Student: What does the starting design look like, and how does it sit?

The target, an arrestin-like N-terminal domain-containing protein from Sorangium cellulosum: MAGRARRRGDRARRGRAVSARATIDLAGDRASYEAGEELAGVVRLTTLPGRPVPRVELAVLWLTEGRGSTDTGVVHAEVLTEGQQEAPAEGFSFRARLPLLPRSYRGDLIEIRWLVRVRCSAGLMKDDLIYDQPIIVR

The starting minibinder: MENLEYAFEKLLVEEAKKRLQRQIERVRVRIESDEDESPEEKEDLRKKLQEFAKEFDELFAEYEKENQ

Backbone model:
């Protein structure tokens, strides 16, 4: 399950309006965690006026990069909503416990990266919208 | 309840171990098959891979020892 992480500006190139935007606000505004710790946060959605919230999924995962192949391990996955008329004002809370292994690793041959991924379904004729928040697991 | 959480974590860690073992082997094969690198460059890469594999083995062995 490879995803695309993009900043908000990259999405302005289309003449068609995007149906949803997501942000991932990690509790305490943290980017670094100890292995075994509980990760918590809130996913906030903004939709165009009059547009419903699509199906939204959240995952916590690690992936390999480097001279090997790209591979992923999903350690937490949930559906935040199957779809609804309005985004909740409080957002969608989530919690996930990080396993004791693997840990983040930066190397030339093998790199292990961790991220929180939100996927918003974009409909039949559109690619899903992917939002990634990198974290470090030590 | 707590037993299910331990069982699930153990499965996640065991799967990570298998995937990372496969990654180490894939990198080893690619180092040996690379036609553009000198013998000296390949030896340096072998040492770096051995260092990663050693750290990997120690972390997973410690986990397995403490989570029997």
């Amino acid at each position: 399950m490879a995803g695309r992480a993009r900043r908000r500006g990259d999405r302005a190139r289309r003449g068609r309006a995007v149906s949803a935007r997501a942000t991932i606000d990690l509790a305490g505004d943290r980017a670094s965690y100890e292995a075994g710790e509980e990760l918590a946060g809130v996913v906030r959605l903004t939709t165009l006026p009059g547009r419903p919230v699509p199906r939204v999924e959240l995952a916590v995962l690690w992936l390999t990069e480097g001279r090997g192949s790209t591979d992923t391990g999903v350690v937490h996955a949930e559906v935040l909503t199957e779809g609804q008329q309005e985004a909740p004002a409080e957002g969608f809370s989530f919690r996930a416990r990080l396993p004791l292994l693997p840990r983040s690793y930066r190397g030339d041959l093998i790199e292990i990266r961790w991220l929180v991924r939100v996927r918003c379904s974009a409909g039949l004729m559109k690619d899903d919208l992917i939002y990634d928040q990198p974290i470090i697991v030590r | 309840m707590e037993n299910l959480e331990y069982a699930f974590e153990k499965l996640l860690v065991e799967e990570a171990k298998k995937r990372l073992q496969r990654q180490i082997e894939r990198v080893r094969v690619r180092i040996e098959s690379d036609e553009d690198e000198s013998p000296e460059e390949k030896e340096d890469l072998r040492k770096k891979l051995q260092e990663f594999a050693k750290e990997f083995d120690e972390l997973f062995a410690e986990y397995e020892k403490e989570n029997q």

Tutor: Its first helix lies across the target's strands near Trp62, Thr64 and Ile112. Its second meets the target's loops around Leu101, Tyr105 and Leu109. Nothing here is measured in a lab: structures and outcomes alike are computed. Mutations are always in the binder, and the residues they touch are the target's.

Student: What happens with serine in place of Leu20, which rests against Ile112?

Tutor: The variant comes out far behind in the prediction, with no reliable pose. Serine is probably too small and polar to cover that hydrophobic spot.

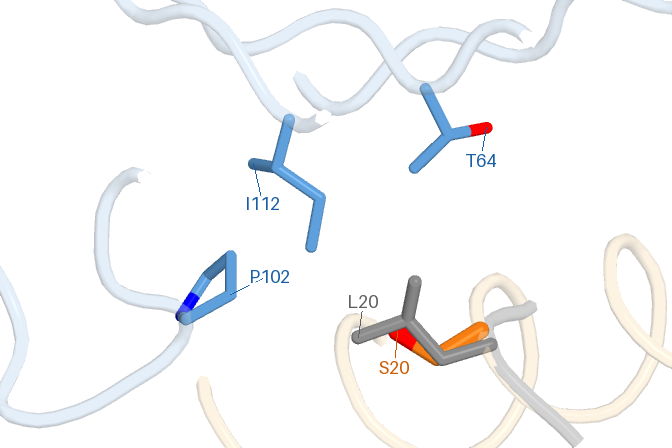
Serine replacing Leu20 near Thr64, Pro102 and Ile112, with the old side chain gray, the new orange and target residues blue. Each close-up shows one of several predicted models, with close polar atoms joined by dashes; the discussion ignores those that don't recur across predictions.

Student: And asparagine in place of Gln23, tyrosine for Val27 and Lys48, and histidine for Phe60? Gln23 hydrogen-bonds to Ser69, Val27 touches Arg67, Leu109 and Ile110, Lys48 pairs with Asp108, and Phe60 meets Leu101.

Tutor: Predicted affinity decreases sharply. The model cannot place the binder with confidence, and no single mutation can be blamed.

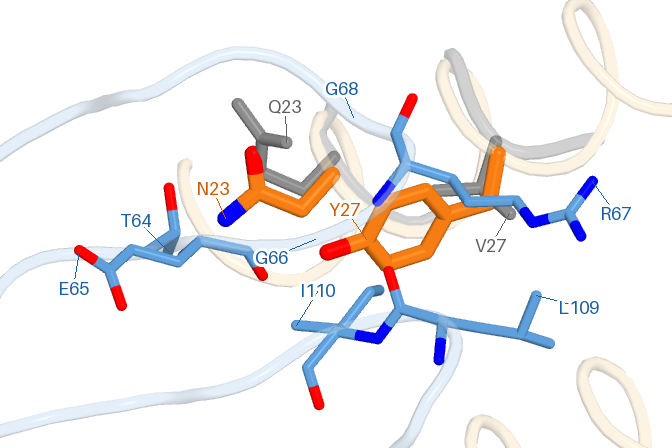
Tyr27 and Asn23 laid onto the earlier pose, near Thr64, Arg67 and Ile110.

Student: What about methionine in place of Gln23, which touches Thr64 as well as bonding to Ser69?

Tutor: The modelled interaction gets stronger, and this becomes the baseline. Met23 lies against Thr64, Glu65, Ser69, Thr70 and Ile110, while the binder's Leu20 gains Thr64 and Pro102. Broader packing by a flexible, nonpolar chain apparently outweighs the lost hydrogen bonds.

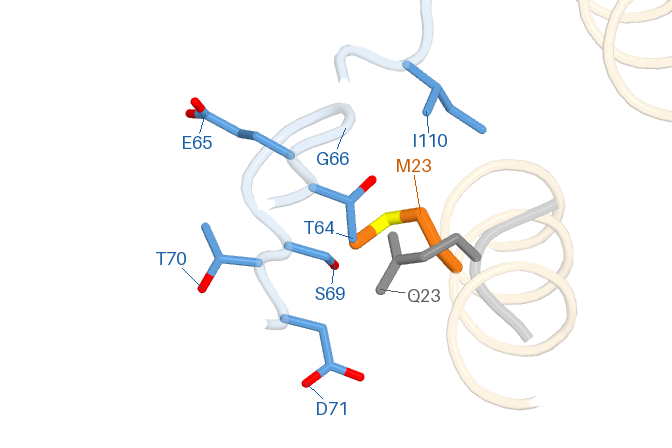
Methionine replacing Gln23 among Thr64, Ser69, Thr70 and Ile110.

Student: Next is lysine in place of Tyr6, isoleucine for Leu20, alanine for Asp44 and tryptophan for Phe56. Only Leu20 has steady contacts, with Trp62, Thr64, Pro102 and Ile112.

Tutor: This comes out ahead in the prediction, so all four join Met23 in the baseline. Trp56 reaches Pro102, Arg103, Tyr105 and Ile112, Ile20 keeps Trp62 and Ile112, and Lys6 and Ala44 make no lasting contact. The larger ring plausibly fills unused space, though its effect is not isolated.

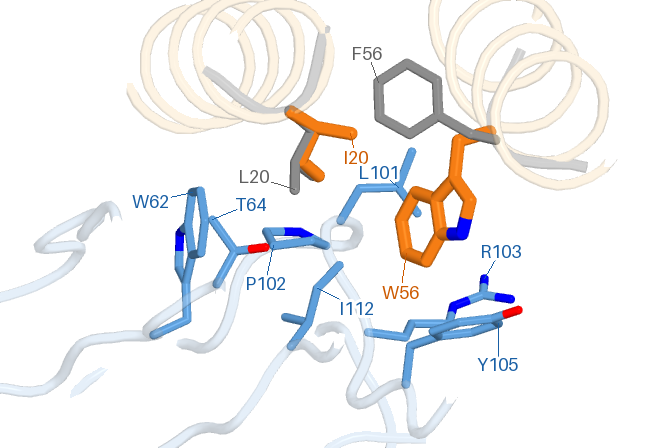
Ile20 and Trp56 beside Trp62, Pro102, Tyr105 and Ile112.

Student: How about serine in place of Val27, methionine for Arg30 and Leu49, and proline for Phe52? Val27 touches Gly66, Arg67 and Ile110, Arg30 bonds to Arg67's backbone, Leu49 meets Leu109, and Phe52 meets Tyr105 and Ile110.

Tutor: Together they are predicted to be damaging. Ser27 trades its packing for a hydrogen bond to Arg67's backbone, while the others still touch their partners. Lost nonpolar contact may matter, as may proline disrupting the second helix.

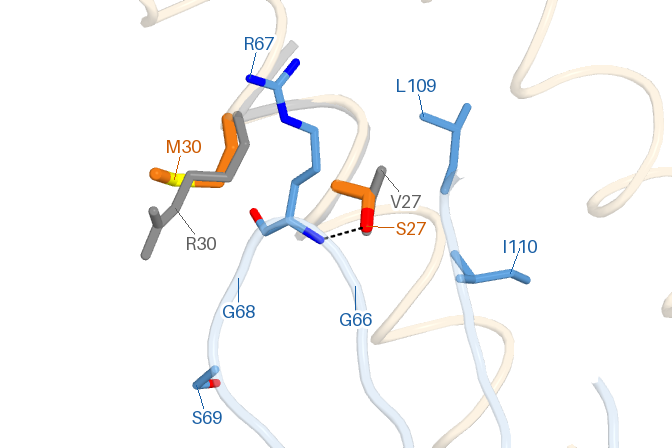
Ser27 and Met30 near Gly66, Arg67 and Ile110.

Student: And just alanine in place of Arg30, with its bond to Arg67's backbone?

Tutor: Predicted affinity is essentially unchanged, and the baseline stays. Ala30 still touches Arg67, so the hydrogen bond seems dispensable.

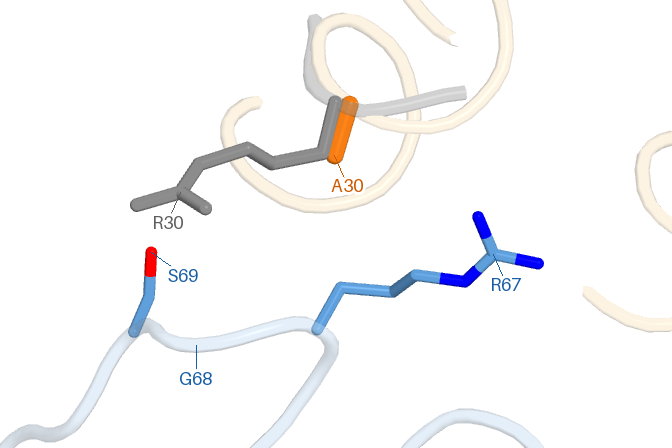
Alanine replacing Arg30 beside Arg67 and Gly68.

Student: What of leucine in place of Glu5, valine for Ile20, alanine for Met23 and lysine for Leu45? Glu5 grazes Arg97, Ile20 meets Trp62 and Ile112, Met23 spans Thr64 to Ile110, and Leu45 touches Leu109.

Tutor: The modelled interaction gets weaker. Val20 hardly reaches the target, and Ala23 retains only Thr64. Lys45 puts positive charge near Arg67, which loses its salt bridges to the binder's Asp34 and Glu37. Looser packing and repulsion could both contribute.

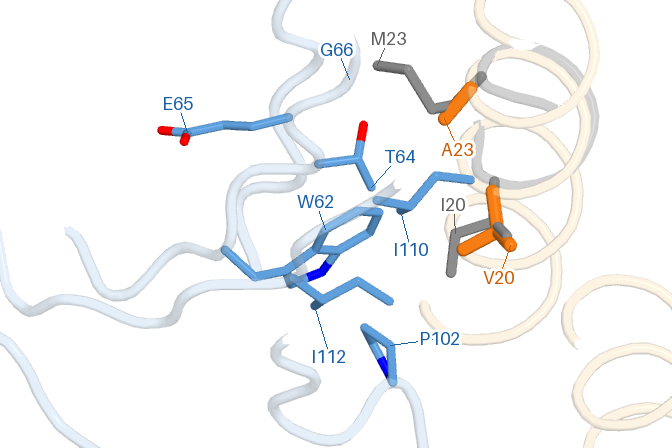
Ala23 and Val20 near Trp62, Thr64, Ile110 and Ile112.

Student: Then glycine in place of Ala16, methionine for Leu49, tyrosine for Trp56 and glutamine for Phe60? Ala16 sits against Trp62 and Pro102, Leu49 against Leu109, Trp56 along Pro102 to Ile112, and Phe60 against Leu101.

Tutor: That variant falls far behind in the prediction. Met49 adds Ile110 and Gln60 keeps Leu101, but Gly16 only brushes Trp62 and Tyr56 holds only Pro102. Thinner coverage is a likely cause, and glycine may also loosen the helix.

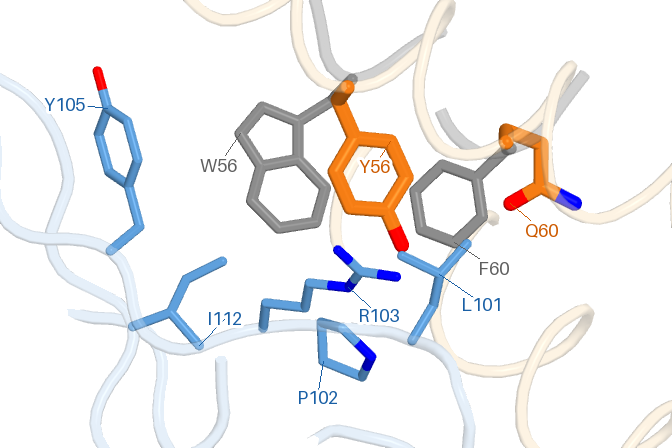
Tyr56 and Gln60 near Leu101, Pro102 and Tyr105.

Student: What does lysine in place of Arg26 do? The arginine touches Ser69, bonds to Thr70's backbone and pairs with Asp71.

Tutor: It is predicted to be tolerated, without displacing the baseline. Lys26 keeps only Ser69, suggesting those polar links add little.

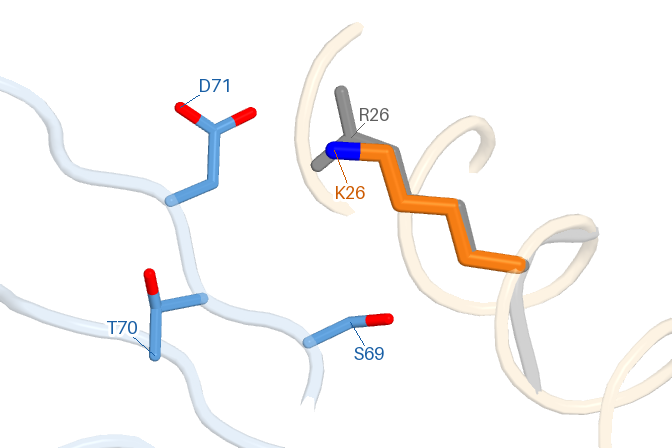
Lysine replacing Arg26 beside Ser69, Thr70 and Asp71.

Student: And tryptophan in place of Val13, aspartate for Ala16, threonine for Ile20 and alanine for Leu59? Val13 and Leu59 touch Leu101, while Ala16 and Ile20 both meet Trp62.

Tutor: Predicted affinity drops steeply, and no dependable pose emerges. Crowding or polar groups on this hydrophobic patch could explain it.

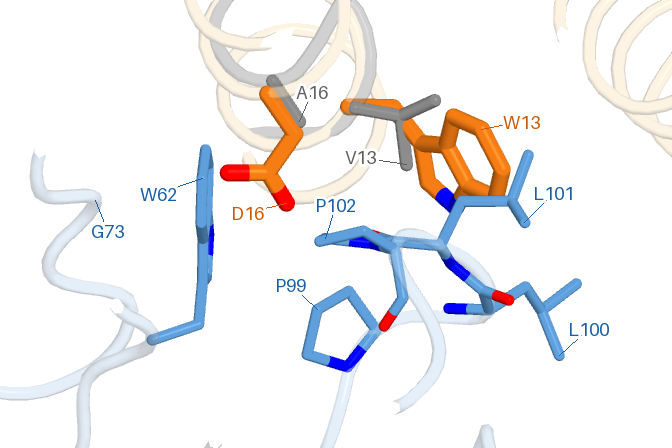
Asp16 and Trp13 laid onto the earlier pose, near Trp62, Leu101 and Pro102.

Student: What about isoleucine in place of Ala16, leucine for Arg19, phenylalanine for Met23 and methionine for Arg30? Ala16 and Arg19 touch Trp62, Arg19 also bonds to Asp71 and Thr72, Met23 lies over Thr64, and Arg30 meets Arg67.

Tutor: The set is predicted to be very damaging, leaving the binder's position uncertain. Bulkier or stiffer side chains may not fit, and leucine cannot make Arg19's polar bonds.

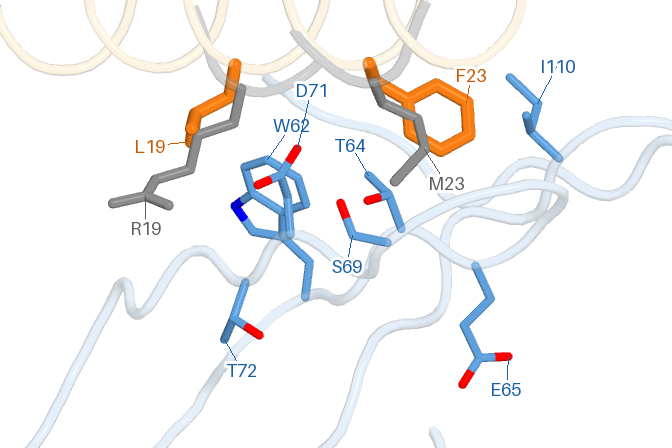
Phe23 and Leu19 near Trp62, Thr64 and Asp71.

Student: Now leucine in place of Phe8, isoleucine for Glu9, histidine for Ala16 and glutamate for Arg30? Phe8 skims Val75, Glu9 bonds to Leu100's backbone, Ala16 meets Trp62 and Pro102, and Arg30 bonds to Arg67.

Tutor: The modelled interaction is much weaker, with no trustworthy pose. Each replacement of Ala16 accompanies a large predicted loss, hinting at an alanine-sized space, but none comes alone.

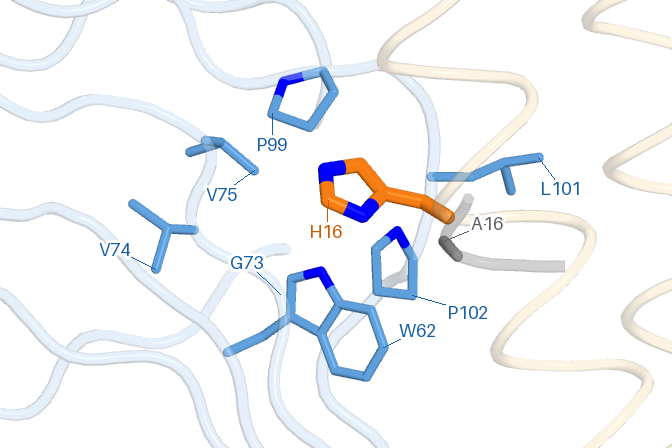
Histidine replacing Ala16 near Trp62, Val75 and Pro102.

Student: And arginine in place of Ile20, against Trp62 and Ile112?

Tutor: It lands far behind in the prediction, without a settled pose. Burying a long, charged side chain there is probably costly, consistent with the serine result.

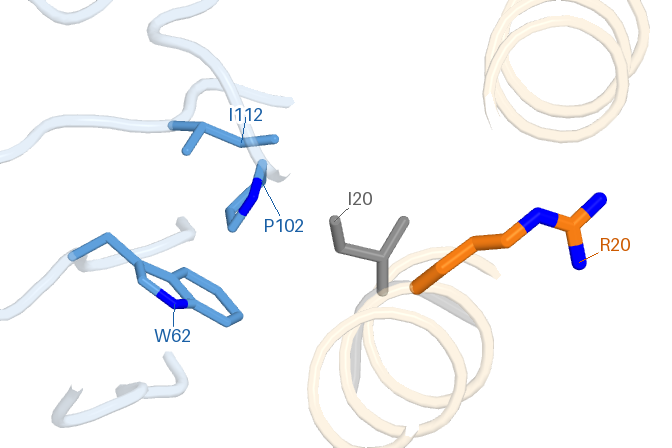
Arg20 laid onto the earlier pose, beside Trp62, Pro102 and Ile112.

Student: How about valine in place of Arg19, asparagine for Val27 and Asp34, and histidine for Asn67? Arg19 pairs with Asp71, Val27 touches Ile110, Asp34 pairs with the target's Arg67, and the binder's Asn67 grazes Leu100.

Tutor: Predicted affinity decreases. Both salt bridges go, and Asn27 bonds to Arg67's backbone but leaves Ile110. As with serine there, a hydrogen bond may be poor compensation for packing, though the causes are entangled.

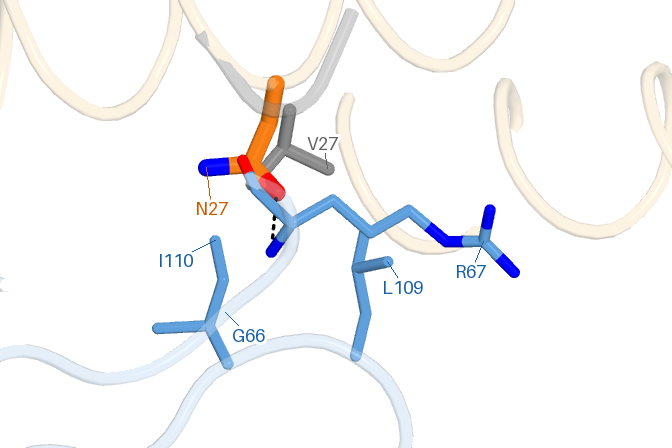
Asparagine replacing Val27 near Gly66, Arg67 and Ile110.

Student: What happens with valine in place of Leu49, which rests on Leu109?

Tutor: This single mutation is predicted to be highly damaging. Val49 scarcely reaches Leu109, so length probably matters, and valine also suits helices less well.

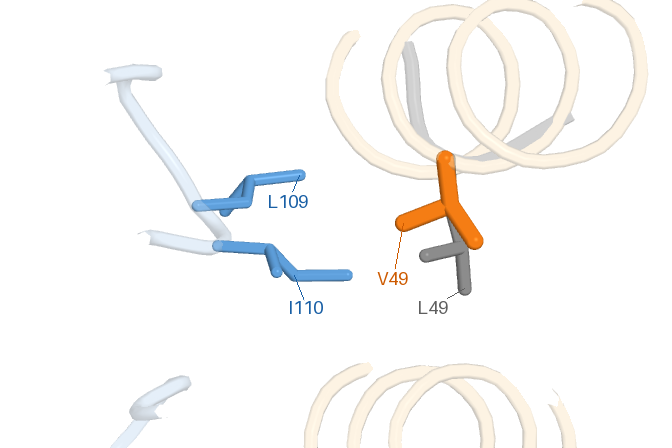
Valine replacing Leu49 near Leu109 and Ile110.

Student: And serine in place of Asp34, a salt-bridge partner of Arg67?

Tutor: The prediction comes out level, so the baseline holds. Ser34 only skims Arg67, whose other partner, the binder's Glu37, may suffice.

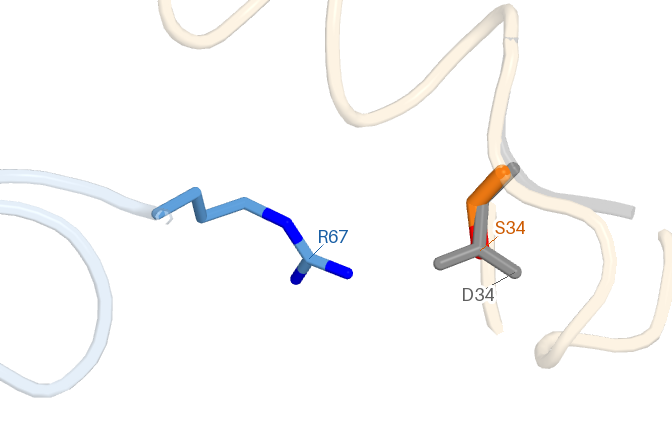
Serine replacing Asp34 beside Arg67.

Student: What about lysine in place of Arg22, alanine for Arg30 and Ser33, and glutamate for Pro39? Arg22 pairs with Asp71, Arg30 bonds to Arg67, and the others have no steady contact.

Tutor: The modelled interaction hardly changes, and these are not carried forward. Lys22 loses the salt bridge and Ala30 the hydrogen bond, so neither appears essential.

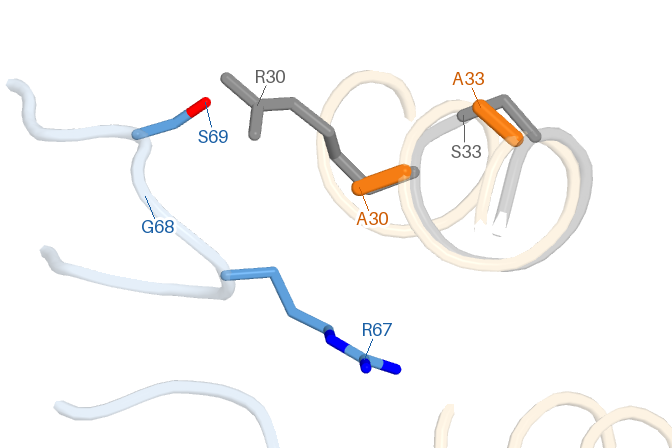
Ala30 and Ala33 near Arg67, Gly68 and Ser69.

Student: Which design is best overall, and what does this target want?

Tutor: The baseline with Lys6, Ile20, Met23, Ala44 and Trp56 comes out ahead of the start, with a confidently predicted interface.

Its sequence: MENLEKAFEKLLVEEAKKRIQRMIERVRVRIESDEDESPEEKEALRKKLQEFAKEWDELFAEYEKENQ

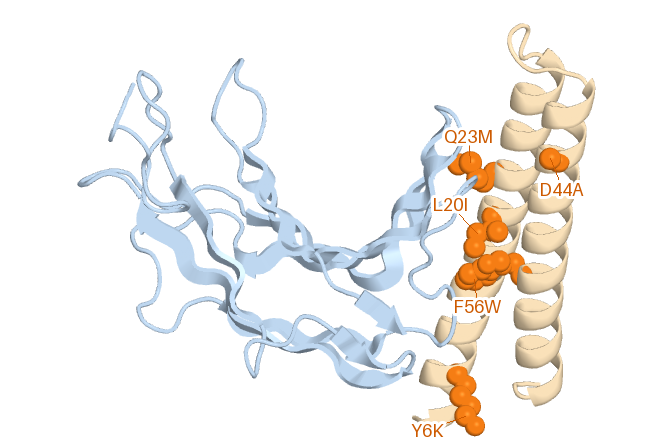
The final complex, target pale blue and binder pale orange, with side chains that differ from the start as orange spheres.

Tutor: The predictions favor well-fitted nonpolar packing. Single mutations support a hydrophobic side chain at binder position 20 against Ile112, methionine at 23 over Thr64 and Ile110, and leucine at 49 reaching Leu109. Combined mutations suggest, less firmly, alanine at 16, valine at 27, tryptophan at 56 and arginine at 19. The polar links from positions 22, 26, 30 and 34 look individually expendable. Avoid serine or arginine at 20 and shortening at 49, and be wary of bulk at 16, proline in the second helix and added positive charge near the target's Arg67.